# Shaping a minibinder against a TNase-like domain

The target is a TNase-like domain-containing protein from Alphaproteobacteria, and the sequence shown may be just one domain of it. Its binding site combines helices and loops, with hydrophobic side chains lying among charged groups and exposed backbone.

Target sequence: MQSRIEPTNKRNFFQKFLILLYFGFISINCVRANPITLEGLASAIDGDTIIINNYKIRLNGVSAPELSEEGGNEAKQAMQKILENKTIKCSLSGRKSYERYIGVCWIGAIDVGALIIMQGFARDCFRYSGGRYRALEPGPARYLPLPRYCLARTRRTN

Starting minibinder, 86 residues: MTEVERLFEEAVRDGATLEAFLAFFEKVIRYVKESGRYSEDQVRQVEEVYRSFREFLDWFPANPGRLNVAGVRYLLDHIEEVLAAQ

Structure prediction before any mutation:
């Protein structure tokens, strides 16, 4: 909470007035670091990456096979079917990786990552999802590759 | 246990059918509207979850006669997040 500065004639306070005036205009905004949102029609780049308005969005916590791997083309086609003729809304984390944003996307209230995983074309990427999608994986999805970066860093040594 | 969770468990006990989960969502919407505890924005967001469920019924595959309970639970969890965000 930023309070309005009460000016004083004391010389000691003058330099701090510039900082407090600046914060006074945006003080409430410091409480919420909302992600950037995008909305529009999307197309699949692959099973866990989509594009909206020329923005590439990597779905956070979702791992689909690479296009060069077995199941990769099937995962892309499934994602394209999910996105086809739908308005997609994405919340971006603000992180970028090689011109890709990391985000979570929805069609209405339905999480796109949840959809691709429930259909068996992708897996929960625990390190980044915290397990958000794990219960949605159908049994056959465990045959899909899971990159090592998706594993939890702390594993039991047994 | 929340009222929403209780209604979900009732739908599962009723066989986790399409009819059972449609009734679940309608009961949840009625509860949220009639309780007087939730904002109009919260009501609207819960109604959007129901609309999304109906639009994407083919995405909730299950054994014959049952819907994907884990998928509907994922929607329940979203509803509870919406209701807790007062």

All structures and effects on binding are computed, and none has been tested by experiment. Each variant is built from and compared with the reference, the best design up to that point.

## 1. V28→A + F56→N

The modelled interface improves, and this pair is carried forward. Binder position 28, in helix 2, makes no steady target contact as either residue. In a binder loop, F56 rests against target K86, I107 and I110. N56 gives up I107, keeps I110 and hydrogen-bonds to K86. Elsewhere, binder F60 gains target I110 and binder Y74 bonds to target R132, while binder L75 eases away from I110. An amide plausibly suits the lysine better than a ring does, but neither substitution is tested alone.

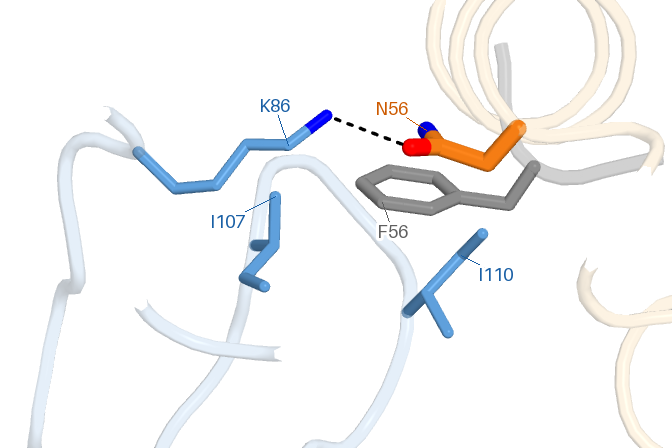
F56→N near target K86, I107 and I110, with the old side chain gray, the new one orange and target residues blue. In every panel, a dashed line is a polar contact in that particular model; some don't hold up in repeat predictions, and the text doesn't count them.

## 2. S52→F

The modelled interface deteriorates sharply, and the reference stands. S52, in binder helix 3, hydrogen-bonds to the backbone of target A109 and nestles against A109 and I110. With phenylalanine, no reliable binding arrangement emerges. The ring cannot supply that bond and is probably too large for a position so near the target backbone.

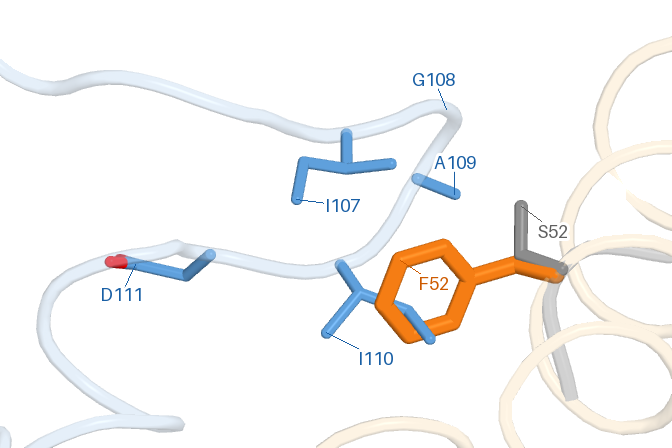
S52→F laid onto the earlier design's pose, beside target I107, G108, A109, I110 and D111.

## 3. L75→I

This substitution causes a large deterioration in the modelled interface and is discarded. L75, in binder helix 4, only grazes target A109 and I110, yet the isoleucine variant cannot be placed with confidence. Such light contacts do not explain the loss. Leucine's particular shape may support the binder's own fold.

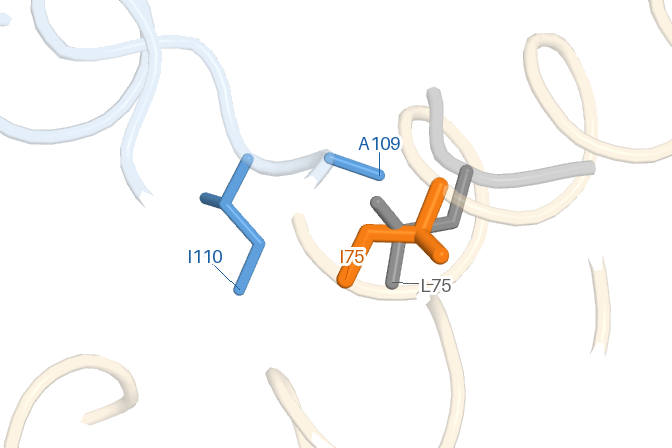
L75→I beside target A109 and I110.

## 4. L75→Y

The modelled interface deteriorates greatly, so L75 stays. Tyrosine puts a large, polar-tipped ring where leucine brushes target A109 and I110, and the binder's placement becomes uncertain. Bulk alone cannot explain both results at this position, since isoleucine is no larger than leucine.

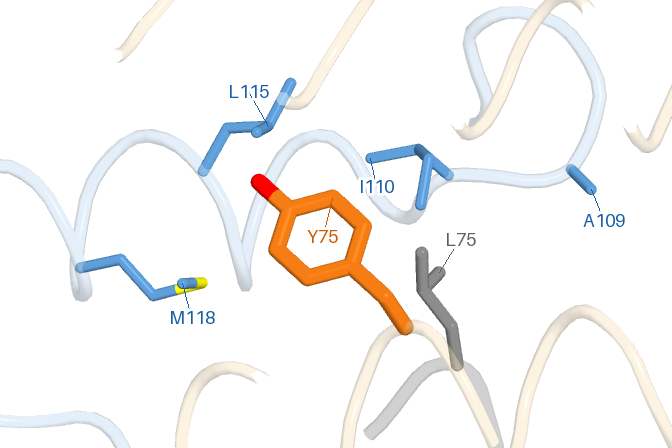
L75→Y with target A109, I110, L115 and M118.

## 5. G71→F

Here the modelled interface improves, giving a new reference. G71, in binder helix 4, has no side chain and makes only glancing contact with target M118 and L136. F71 reaches target I110, L115 and M118, apparently filling vacant space over a hydrophobic patch. Binder P61 gains M118, and binder R66 bonds to the backbone of target E137. These gains come despite binder F60 losing I110 and R66 approaching the like-charged target R142.

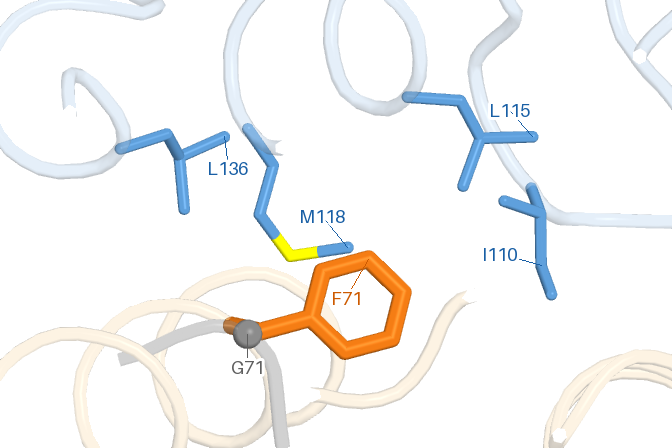
G71→F among target I110, L115, M118 and L136.

## 6. F53→A + L67→I

Together these make the modelled interface deteriorate severely, and neither is kept. In binder helix 3, F53 skims target I110, whereas A53 has no steady contact. In helix 4, L67 lies against target L136 and P138, but I67 meets M118 instead. Binder R66 also loses its bond to the target E137 backbone. Removing a ring could loosen the binder's core, and branching near the backbone could shift helix 4, but the effects cannot be separated.

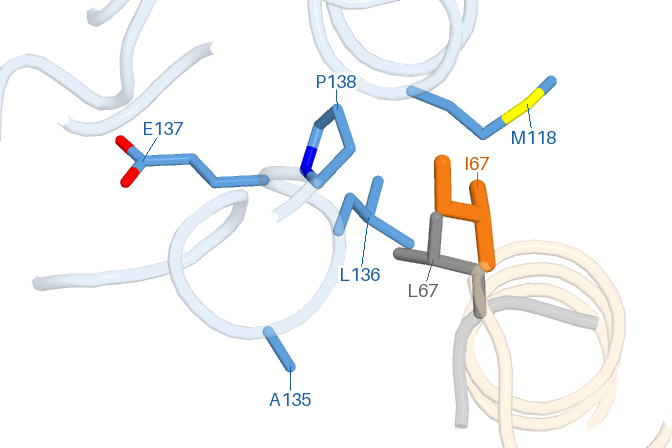
L67→I with target M118, A135, L136, E137 and P138.

## 7. N56→F + F71→I

A steep deterioration of the modelled interface follows, leaving the reference unchanged. Binder F56 touches target I110 and L115 but cannot make asparagine's hydrogen bond to K86. Binder I71 retains target I110 and M118 while losing L115. Binder V49, P61 and R66 also lose contacts. The missing bond, the smaller side chain at 71, or both may be responsible.

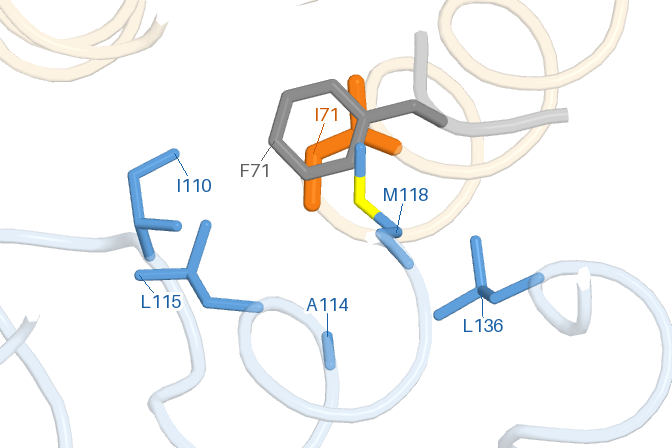
F71→I among target I110, A114, L115, M118 and L136.

## 8. N56→L

The modelled interface deteriorates markedly, and N56 is retained. Leucine trades the bond to target K86 and the contact with I110 for a contact with L115. Binder P61 and L67 also lose target M118 and P138, respectively. Because leucine is close to asparagine in size, this single substitution suggests that the polar amide matters in this loop.

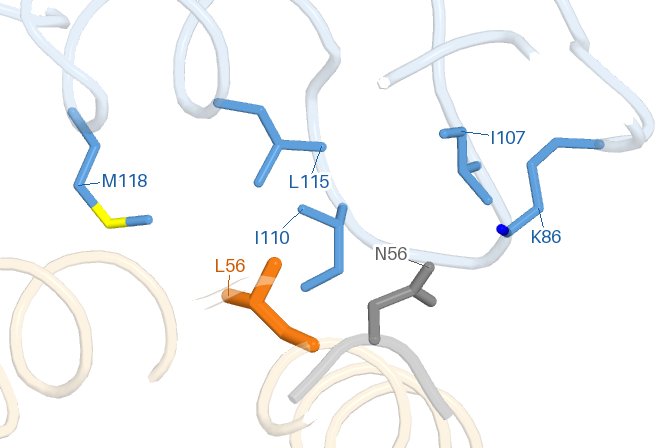
N56→L with target K86, I107, I110, L115 and M118.

## 9. Y74→Q

The modelled interface is essentially unchanged in quality, so the reference keeps its place. Y74, in binder helix 4, hydrogen-bonds to target D111 and lies against D111, A114 and L136. Q74 keeps A114 and L136 and bonds to the R132 backbone instead. Binder F60 and F71 gain target I110 and A114, respectively, while binder N56 and R66 lose their bonds to K86 and E137. Gains and losses seem to balance, suggesting that the D111 bond is replaceable.

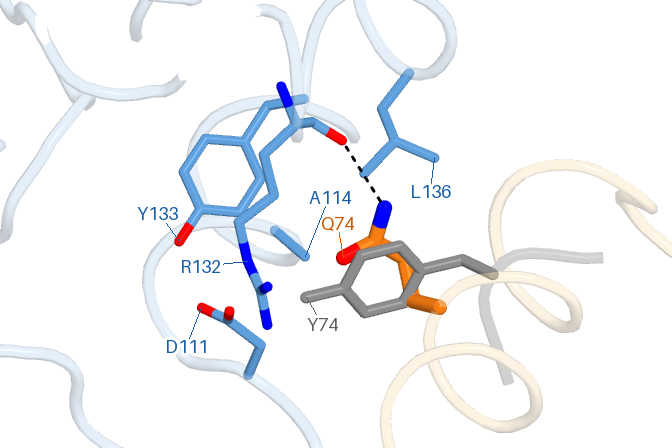
Y74→Q beside target D111, A114, R132, Y133 and L136.

## 10. N56→Y + W59→F

With both loop substitutions, the modelled interface deteriorates heavily, and the pair is dropped. Binder Y56 keeps target I110 but, despite its hydroxyl, makes no bond to K86. Binder W59 spreads across target K81, I82, L115 and Q119, whereas the smaller F59 loses Q119 and only brushes the rest. Reduced coverage and the lost bond are both plausible causes.

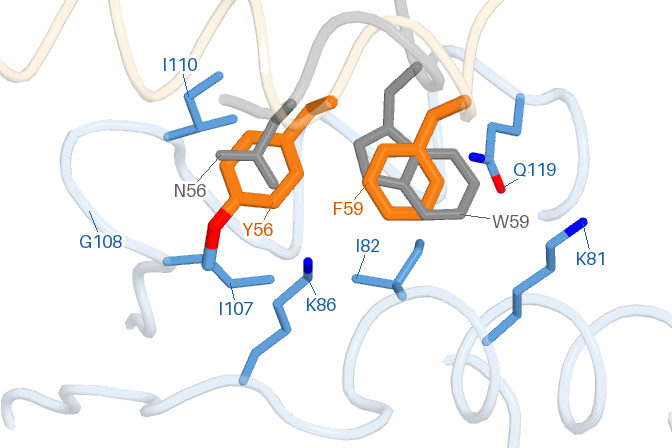
N56→Y + W59→F with target K81, I82, K86, I107, G108, I110 and Q119.

## 11. L75→K

The modelled interface deteriorates drastically, and leucine remains. Lysine brings a charge to a binder position beside the nonpolar target A109 and I110, and no dependable pose results. Since isoleucine and tyrosine do the same, the likely requirement is leucine's specific fit, beyond hydrophobicity alone.

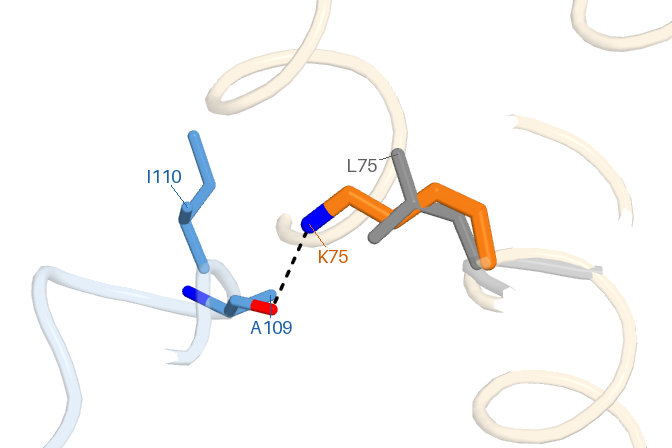
L75→K beside target A109 and I110.

## 12. E55→D

The modelled interface deteriorates, so this variant is set aside. E55, in binder helix 3, just reaches target K86, while the shorter D55 has no steady target contact. Binder E48, W59 and F60 gain contacts, but P61 loses target M118 and R66 loses its E137 bond. Glutamate may be favored for its reach toward the lysine and its greater helix propensity.

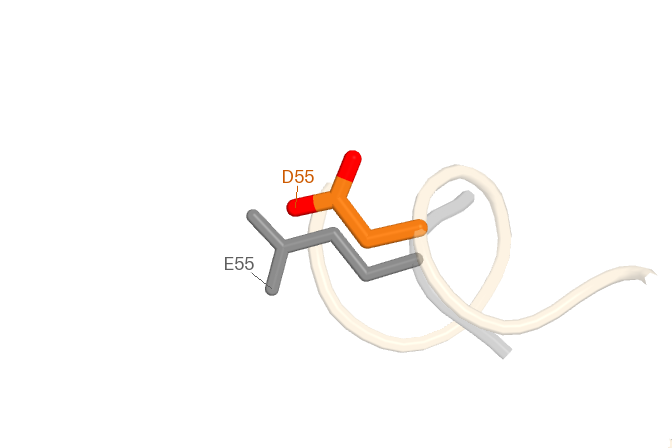
E55→D, with no target residue close enough to be drawn.

## 13. Y74→F

This substitution improves the modelled interface and joins the reference. Without the hydroxyl, binder position 74 loses its bond to target D111. The ring still contacts D111, A114 and L136, and adds R132 and Y133. Glutamine has already suggested that this bond is dispensable, and phenylalanine appears to gain by fitting more fully against the surrounding side chains.

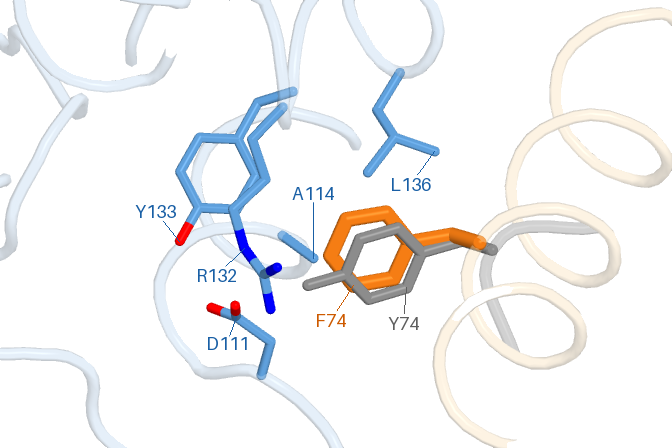
Y74→F among target D111, A114, R132, Y133 and L136.

## 14. R66→H

The modelled interface deteriorates, and the reference keeps arginine. From binder helix 4, R66 hydrogen-bonds to the backbone of target A135 and E137. H66 makes no steady target contact, and binder P61 loses target M118. Histidine probably lacks the reach and the spread of hydrogen-bond donors needed to engage these backbone groups.

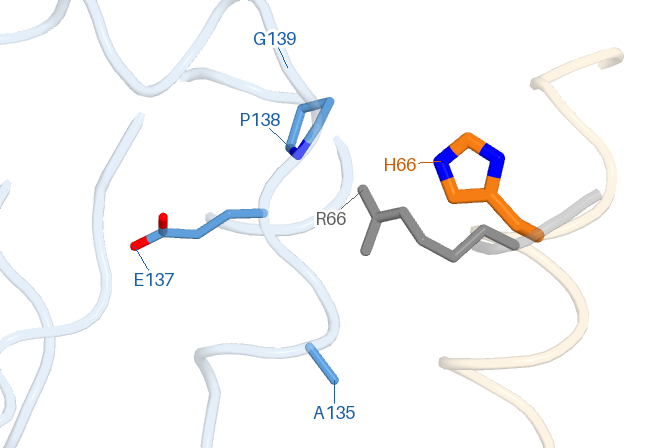
R66→H near target A135, E137, P138 and G139.

## 15. V49→L

The deterioration in the modelled interface is large, and valine stays. Both residues touch target A109 from binder helix 3. Farther away, binder W59 gains target I107, but binder L67 loses P138 and F71 loses I110. The local contact does not explain the result, though the longer side chain may nudge the binder out of position.

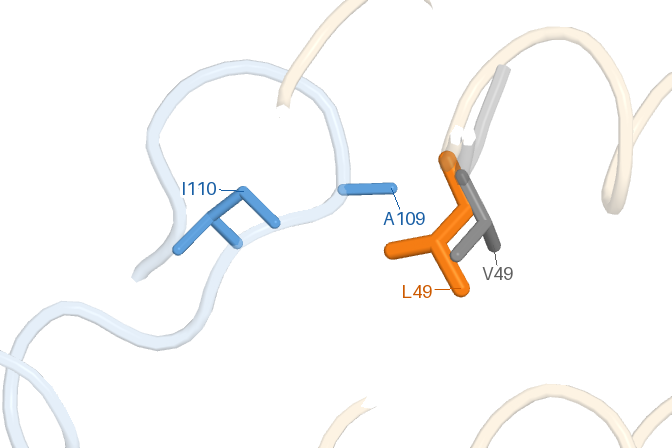
V49→L beside target A109 and I110.

## The resulting design

The best design overall carries V28→A + F56→N + G71→F + Y74→F. Its modelled interface is greatly improved over the start and is predicted with confidence.

Final sequence: MTEVERLFEEAVRDGATLEAFLAFFEKAIRYVKESGRYSEDQVRQVEEVYRSFRENLDWFPANPGRLNVAFVRFLLDHIEEVLAAQ

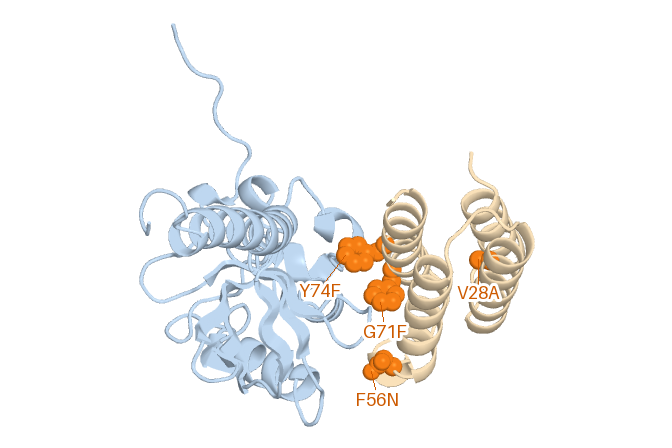
The final complex, with the target pale blue, the binder pale orange and side chains that differ from the start as orange spheres.

## What this target wants from a binder

The predictions favor broad hydrophobic coverage from binder helix 4. F71 covers target I110, L115, M118 and L136, and F74 fits among D111, A114, R132, Y133 and L136. Binder L67 and A70 extend this surface toward target P138 and A135, while loop residues W59 and P61 add contact with L115 and M118.

Around this patch, the models favor polar side chains of suitable reach: a small S52 for the target A109 backbone, an amide at 56 for target K86, and a long R66 for the target A135 and E137 backbone.

They disfavor extra bulk at binder positions 49 and 52, a hydrophobic replacement for N56, shorter side chains at 55 and 66, and every tested replacement of L75. Even a conservative substitution at a lightly contacting position can carry a large predicted cost.